# Shaping a nanobody against an archaeal DUF424 protein

A helical glutamate lies at the centre of this site on an archaeal DUF424 family protein, with hydrophobic side chains beside it and more charged residues around the rim. The binder is a 123-residue nanobody. All structures and binding outcomes here come from computation, not measurement.

Target sequence: MYVKFHIKGDRTVVAICDKDLIGKTLEDKKQCIEITERFYKGEKKTEKEVAVILQEATNINIIGKKSIALAIKQGVLDKEAVRKIKRIPHAQIYEGN

Starting nanobody: QVQLVESGGGLVQAGGSLRLSCAASGRGVSRLSIGWFRQAPGKERESVAAIMWRRGIPHYADSVKGRFTISRDNSKNTVYLQMNSLKPEDTAVYYCAAGRFVLRLLHGEPDYWGQGTQVTVSS

The two are predicted to dock like this:
Amino acid sequence: MYVKFHIKGDRTVVAICDKDLIGKTLEDKKQCIEITERFYKGEKKTEKEVAVILQEATNINIIGKKSIALAIKQGVLDKEAVRKIKRIPHAQIYEGN
Amino acid sequence: QVQLVESGGGLVQAGGSLRLSCAASGRGVSRLSIGWFRQAPGKERESVAAIMWRRGIPHYADSVKGRFTISRDNSKNTVYLQMNSLKPEDTAVYYCAAGRFVLRLLHGEPDYWGQGTQVTVSS
Repeated sequence: MYVKFHIKGDRTVVAICDKDLIGKTLEDKKQCIEITERFYKGEKKTEKEVAVILQEATNINIIGKKSIALAIKQGVLDKEAVRKIKRIPHAQIYEGN
Repeated sequence: QVQLVESGGGLVQAGGSLRLSCAASGRGVSRLSIGWFRQAPGKERESVAAIMWRRGIPHYADSVKGRFTISRDNSKNTVYLQMNSLKPEDTAVYYCAAGRFVLRLLHGEPDYWGQGTQVTVSS
């Protein structure tokens, strides 16, 4: 999985993405998600490392079957909060979610 | 501006115990993960233990598992390292360190360092 930290002042947004999604544009009638290198292509992290990040981070943009499954497994994301675009699961995780 | 102040170091005989304290002050310290590093003479500084600011999850180096316990008092922004069953090999300067993410502490890349406190374990 790719993990990228976006630091703005004292806030951090963590982008988490399945490796195979980089560079894809997912679009349907209602929405468009562009999986850009600038936002998503951070460092490769192991599943164990991503699990630690998921337990600590307070603002997470997450997309992909593997990444979403891990977030649910870690108890930081309810499956009812998962959205889909072109059968690809994605979510936003905020402090207290 | 974040400040980390260590205390509780000293001289102790092998098999003894010490409790180190790290008082954190400054903006945003309640959202910093805090840990301990140590550096023995002629050796590289190494991670000892860390505690995640969120959920309070502890992490330990293999060399101290079962002997050391890290804990945090959020009301005082203070982290403690209870060191039991001390060995001469535990002799080092112990540094408090902090970071936005506990992985930075575990990888030896904290955002803030304390000044250090000496721990000496005699045989």

Numbering runs sequentially along each chain rather than following an antibody scheme. The central glutamate is the target's Glu56, contacted by all three binding loops, CDR1, CDR2 and CDR3. Every replacement is in the nanobody, and each mutant is compared with the parent sequence, the best design up to that point.

## 1. Phe101 to Met

Phe101 in CDR3 lies against the target's Phe5, Thr12, Val14, Glu56 and Ala57. With Met, predicted binding is weaker, so Phe stays. Met reaches only Phe5 and Glu56, and the nanobody's Arg100 loses its hydrogen bond to Gly9. A slender chain probably cannot cover this patch as a ring does.

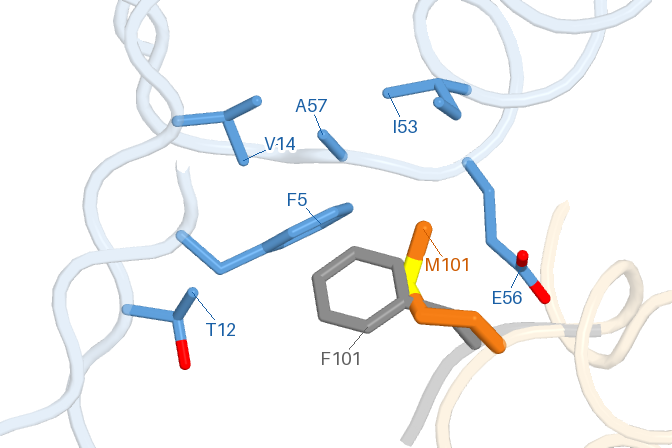
Phe101 to Met near Phe5, Thr12, Val14 and Glu56, with the old side chain gray, the new one orange and target residues blue. Here and below, any dashes link polar atoms that lie close in one sampled model; the text follows the consensus of the predictions, so the two can differ.

## 2. Arg27 to Leu

Arg27 in CDR1 forms a salt bridge with the target's Asp10. The replacement leaves predicted binding about level and is not kept. Leu makes no lasting contact, suggesting that the bridge contributes little, as is common where water competes for charges.

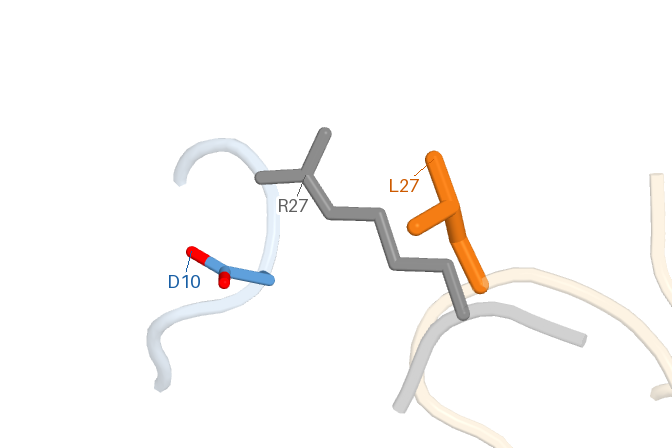
Arg27 to Leu beside the target's Asp10.

## 3. Leu103 to Ala

Leu103 in CDR3 rests on the target's helix at Glu49, Val52 and Ile53. Ala is predicted to destabilize the complex greatly and is discarded. The mutant has no reliable docked position, plausibly because a methyl group leaves the helix's hydrophobic surface uncovered.

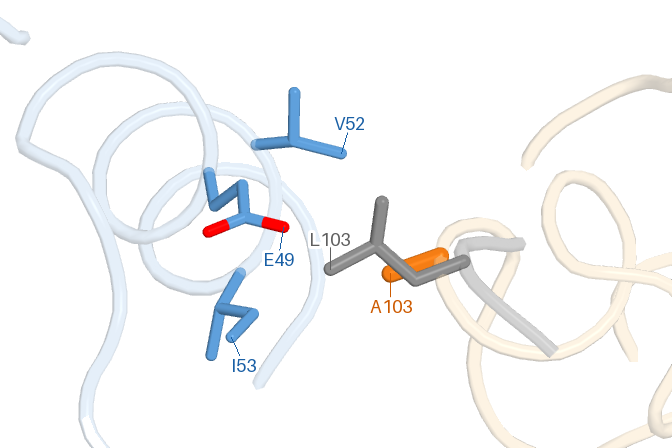
Leu103 to Ala near the target's Glu49, Val52 and Ile53.

## 4. Met52 to Asn

Met52 in CDR2 touches the target's Val52, Gln55 and Glu56. The predicted effect is negative, and Met remains. Asn contacts only Glu56, apparently being too short and polar to lie along the helix.

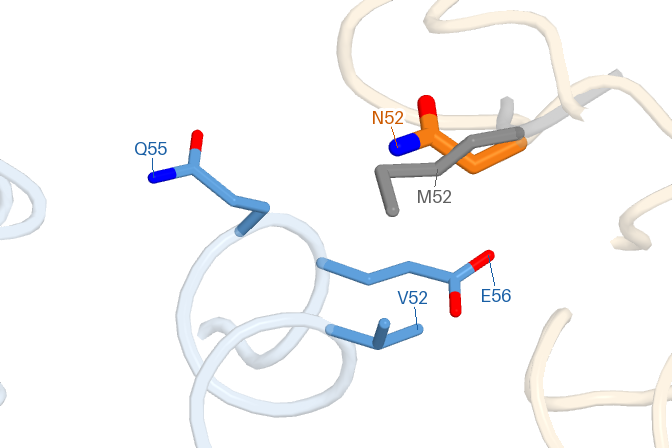
Met52 to Asn near the target's Val52, Gln55 and Glu56.

## 5. Val102 to Gly

Val102 in CDR3 presses against the target's Glu56 and hydrogen-bonds to it through its own backbone. Gly is expected to hurt badly and is dropped. No dependable binding arrangement emerges. Gly could still make the backbone bond, so lost packing and added flexibility are likelier causes.

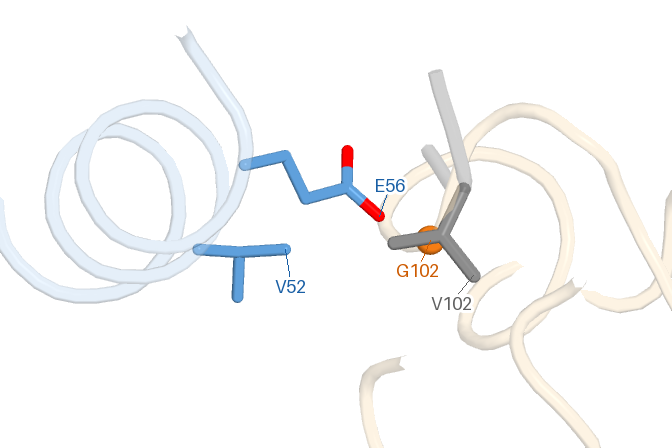
Val102 to Gly near the target's Val52 and Glu56.

## 6. Gly28 to Asn

Gly28 in CDR1 has no persistent contact with the target. Predicted binding is stronger with Asn, and this mutant becomes the parent sequence. Asn hydrogen-bonds to the target's Asp10, although simply replacing a flexible glycine may also steady the loop.

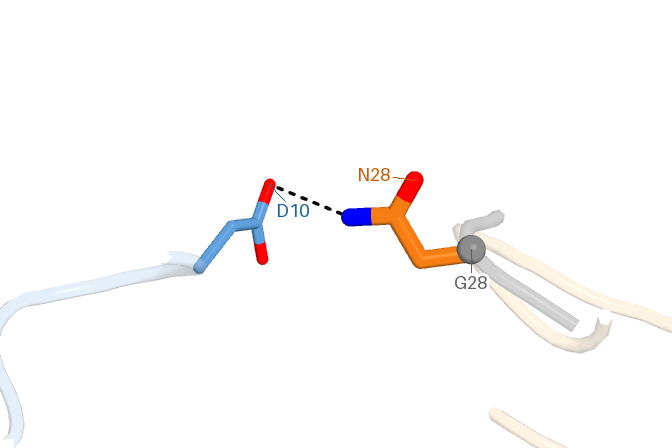
Gly28 to Asn beside the target's Asp10.

## 7. Gly99 to Ala

Gly99, at the start of CDR3, makes no regular contact with the target. Ala is expected to help and is carried forward. It adds no contact, and Asn28 even loses its bond to the target's Asp10. The contacts do not explain the gain, which might reflect a stiffer CDR3.

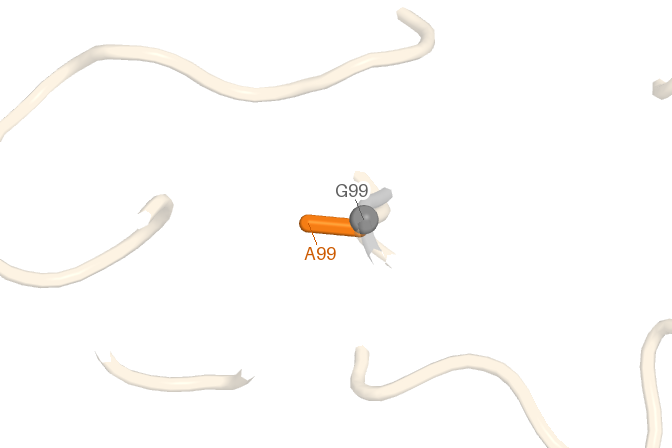
Gly99 to Ala, with no target residue close enough to draw.

## 8. Met52 to Lys, Arg54 to His, Arg55 to Ser and His59 to Trp

In CDR2, Met52 now touches the target's Gln55 and Glu56, and His59 touches Val52. Arg54 lies against Glu56, Thr58 and Glu95 and bonds to the Ala57 backbone, while Arg55 hydrogen-bonds to Gln55. Predicted binding is far weaker, and the set is rejected. The nanobody cannot be placed with confidence. Disrupting the loop's hydrogen bonds may be responsible, but no single replacement can be blamed.

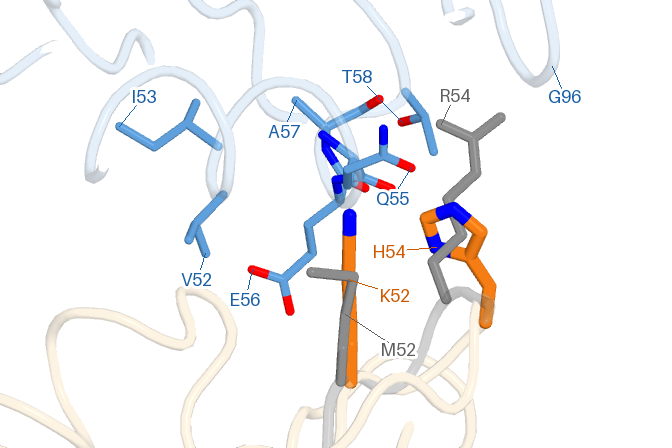
Arg54 to His and Met52 to Lys, laid onto the earlier design's pose near the target's Val52, Gln55, Glu56 and Ala57.

## 9. Pro58 to Thr, Arg104 to Phe, His107 to Glu and Glu109 to Arg

His107 in CDR3 hydrogen-bonds to the target's Glu49, while Pro58 in CDR2 and Arg104 and Glu109 in CDR3 have no stable contacts. Together the replacements are predicted to stabilize the complex, and all join the parent sequence.

Phe104 meets the target's Phe5, Glu107 forms a salt bridge with Lys45, and Arg109 forms one with Glu43. Thr58 makes no contact, and Arg54 leaves the target's Thr58. Like charges also approach, Glu107 near Glu43 and Glu49, and Arg109 near Lys45. The added packing and bridges presumably outweigh this repulsion, though the credit belongs to the group.

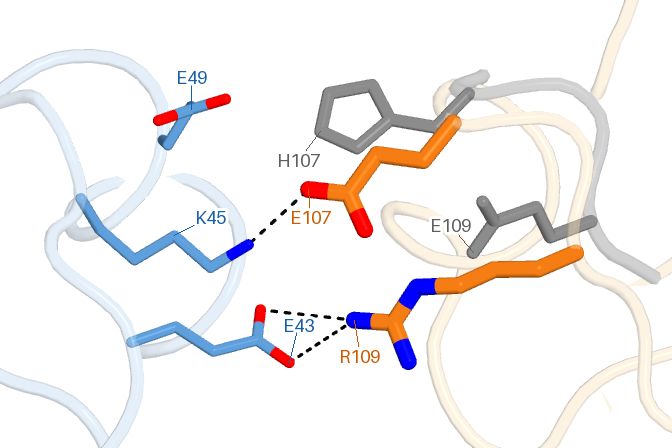
His107 to Glu and Glu109 to Arg near the target's Glu43, Lys45 and Glu49.

## 10. Arg54 to Leu, Leu103 to Val, Phe104 to Met and Arg109 to Ser

Arg54 bonds to the target's backbone at Glu56 and Ala57. Leu103 now covers Lys45, Glu49 and Ile53, Phe104 touches Phe5, and Arg109 pairs with Glu43. The predicted effect is strongly negative, so the parent sequence stands. Leu54 touches Glu56 without the hydrogen bonds, Val103 reaches only Ile53, and Ser109 loses the bridge, while Met104 still meets Phe5. Several losses probably add up.

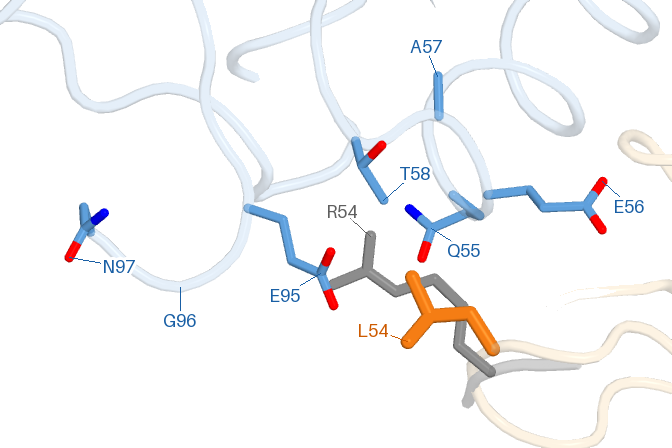
Arg54 to Leu near the target's Glu56, Ala57, Thr58 and Glu95.

## 11. Arg27 to Ser, Ser33 to Gly, Arg54 to Ser and Arg100 to Met

Arg27 pairs with the target's Asp10, and Ser33 in CDR1 hydrogen-bonds to Glu56. Arg54 bonds to the backbone of Glu56 and Ala57, and Arg100 in CDR3 to that of Gly9 while touching Ile7. The combination is expected to hurt severely and is set aside. The new residues at most graze the target, and Arg55 loses its packing and backbone bond with Gln55. Met52 regains contact with Val52, which seemingly cannot offset polar losses across all three loops.

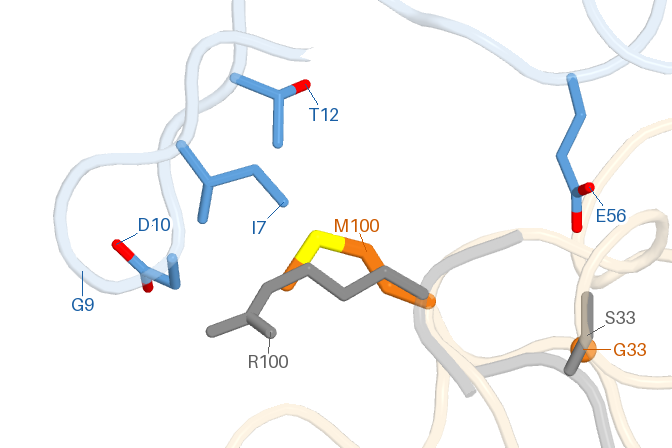
Arg100 to Met and Ser33 to Gly near the target's Ile7, Gly9, Thr12 and Glu56.

## 12. Leu103 to Pro

Leu103 spans the target's Lys45, Glu49 and Ile53. With Pro, predicted binding is much weaker, and Leu is retained. The complex has no well-defined arrangement. Pro lacks the reach of Leu and may also distort the backbone next to Val102.

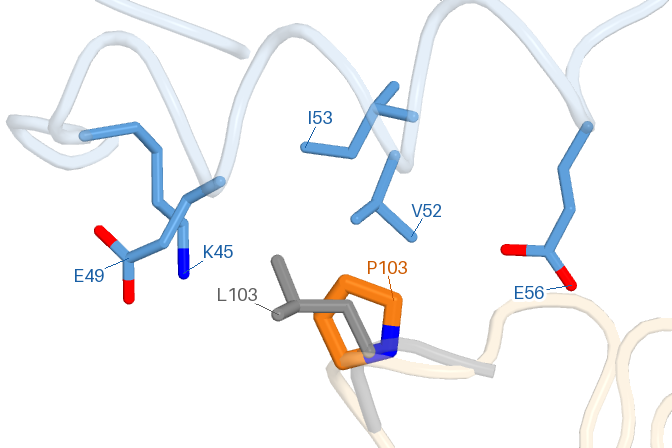
Leu103 to Pro near the target's Lys45, Glu49 and Ile53.

## 13. Ile34 to Met

Ile34 in CDR1 does not engage the target. The predicted effect is neutral, so Ile stays. Met makes no contact either, and this position probably faces the nanobody's core, where a similar hydrophobic residue can serve.

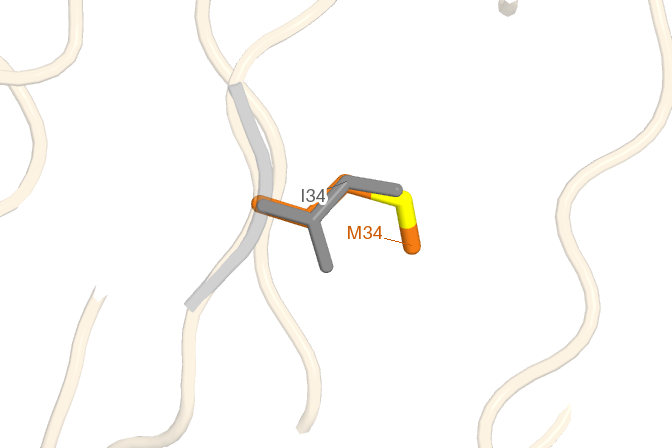
Ile34 to Met, with no target residue within drawing range.

## 14. Leu103 to Asn

Here again, Leu103 starts against the target's Lys45, Glu49 and Ile53. Asn is predicted to destabilize the complex sharply and is not adopted. It touches only Ile53, and Phe101 slips off Glu56, although Arg54 regains the target's Thr58. Asn is close to Leu in shape, so hydrophobic character appears to matter alongside reach.

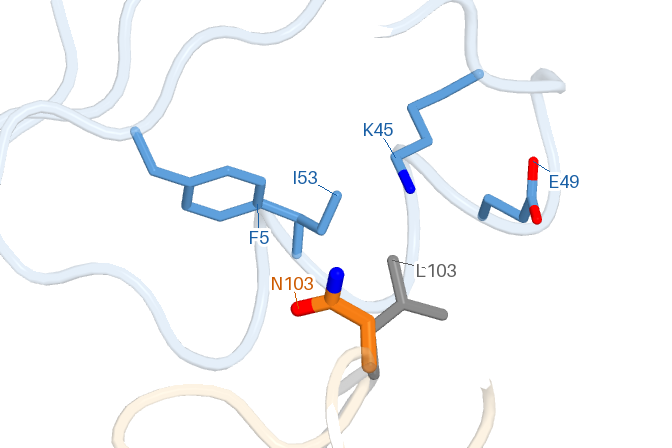
Leu103 to Asn near the target's Phe5, Lys45, Glu49 and Ile53.

## 15. Asn28 to Ala

Asn28 now only brushes the target's Asp10. Ala is expected neither to help nor to hurt, and Asn remains. The contact disappears at no evident cost, suggesting that the earlier gain came partly from removing glycine.

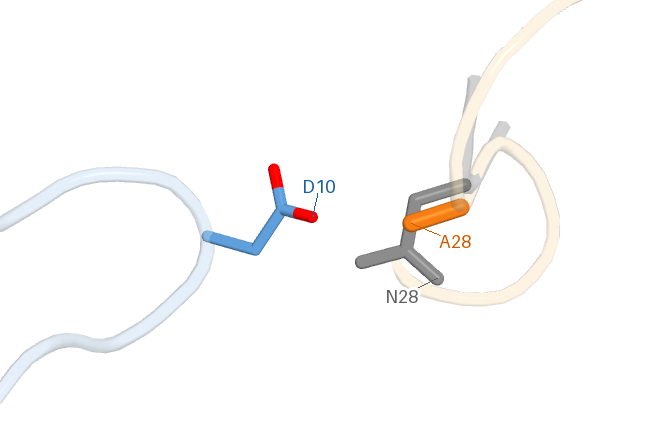
Asn28 to Ala beside the target's Asp10.

## 16. Asn28 to Gln

This replacement lengthens the amide side chain that skims the target's Asp10. Predicted binding is essentially unchanged, as is the parent sequence. Gln settles against Asp10, but closer contact there seems to be worth little.

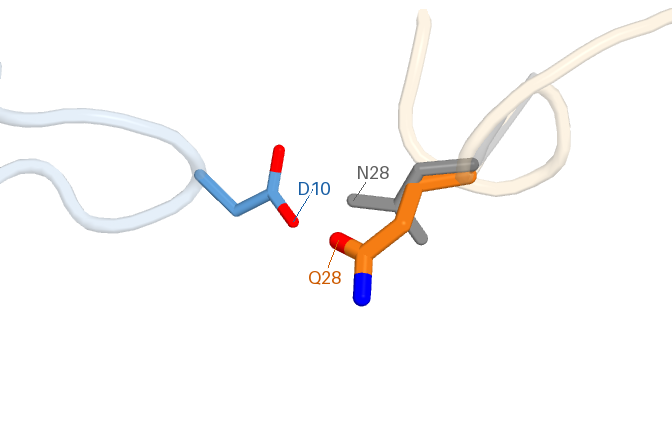
Asn28 to Gln beside the target's Asp10.

## 17. Leu32 to Tyr

Leu32 in CDR1 has no sustained contact with the target. The predicted effect is positive, and Tyr enters the parent sequence. Tyr makes no steady contact itself, but its neighbours shift. Asn28 rests on the target's Asp10, Arg100 bonds to the Asp10 backbone, and Phe101 takes over Ile7 from Arg100. The ring may support the loops from behind.

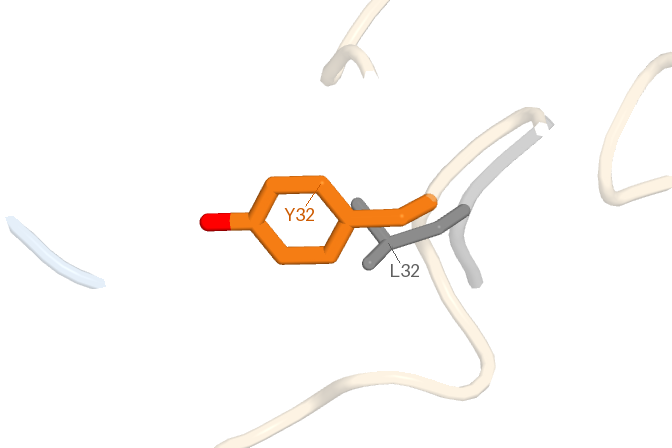
Leu32 to Tyr, with no target residue near enough to show.

## 18. Arg27 to Ser, Asn28 to Asp, Ser33 to Gly and Ile57 to Pro

Arg27 and Asn28 contact the target's Asp10, Ser33 bonds to Glu56, and Ile57 in CDR2 lies on Gln55. Predicted binding becomes far weaker, and the mutant is abandoned. Ser27 and Gly33 lose contact, Asp28 scarcely meets the like-charged Asp10, and Pro57 keeps Gln55.

Elsewhere, Arg31 trades a salt bridge with the target's Glu95 for contact with Asp10, Met52 leaves Gln55, Trp53 leaves Glu56, and His59 gains Val52. The loops appear to shift, for reasons that cannot be assigned to one replacement.

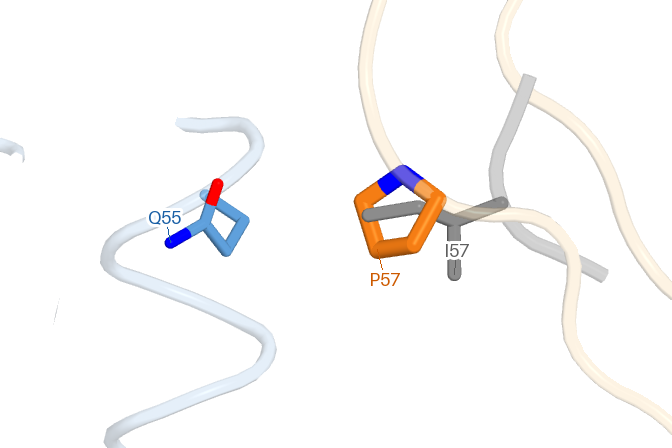
Ile57 to Pro beside the target's Gln55.

## 19. Phe101 to Val

Phe101 covers the target's Phe5, Ile7, Thr12, Val14, Glu56 and Ala57. Val is expected to hurt greatly, so Phe is kept. Val reaches only Phe5. Arg27 and Arg31 lose their salt bridges and Arg55 its backbone bond, while Arg54, His59 and Arg100 pick up some packing. As with Met, hydrophobicity without the broad ring seems insufficient.

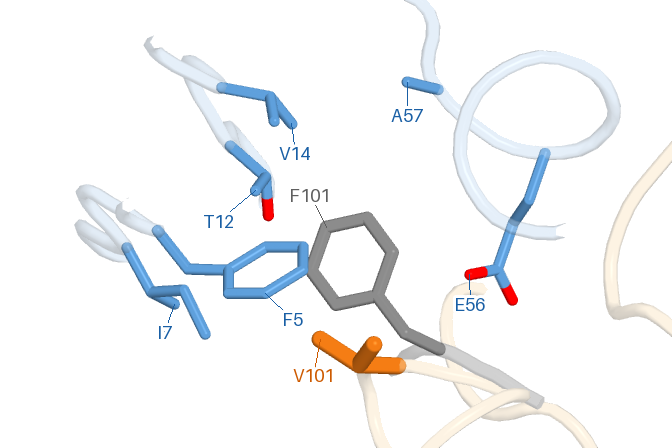
Phe101 to Val near the target's Phe5, Ile7, Thr12, Val14, Glu56 and Ala57.

## The resulting nanobody

Mutant 17 is the best design, with a confidently modelled interface and far stronger predicted binding than the start. It carries Asn28, Tyr32, Thr58, Ala99, Phe104, Glu107 and Arg109.

Final sequence: QVQLVESGGGLVQAGGSLRLSCAASGRNVSRYSIGWFRQAPGKERESVAAIMWRRGITHYADSVKGRFTISRDNSKNTVYLQMNSLKPEDTAVYYCAAARFVLFLLEGRPDYWGQGTQVTVSS

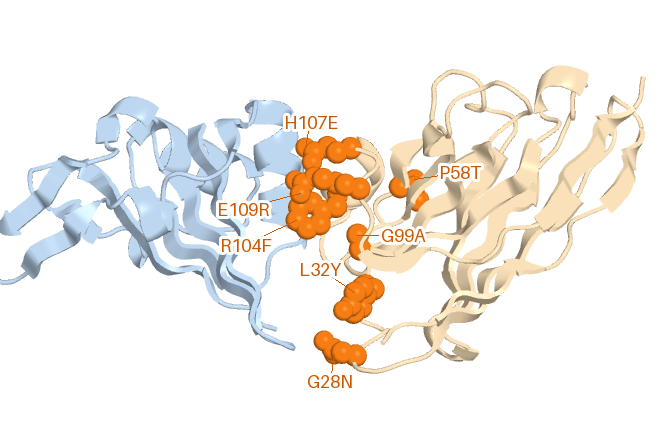
The final complex, with the target pale blue, the nanobody pale orange and side chains that differ from the start as orange spheres.

## What this target wants

The predictions favor a hydrophobic CDR3 core: an aromatic ring at 101 over the target's Phe5, Thr12 and Val14, Val102 against Glu56, and Leu103 on the helix around Ile53. Every smaller or more polar substitute tried there weakens predicted binding. In CDR2, they prefer Met to Asn at 52.

Around this core, they favor keeping the hydrogen bonds of Ser33, Arg54, Arg55 and Arg100, and adding Phe104, Glu107 and Arg109 toward the target's Phe5, Lys45 and Glu43, although these were changed only in groups. Side-chain contacts from positions 27 and 28 to the target's Asp10 seem dispensable, whereas Tyr32 and Ala99 are predicted to help without touching the target. The models argue against glycine at 28, 99 or 102, proline at 103, and stripping several polar contacts at once.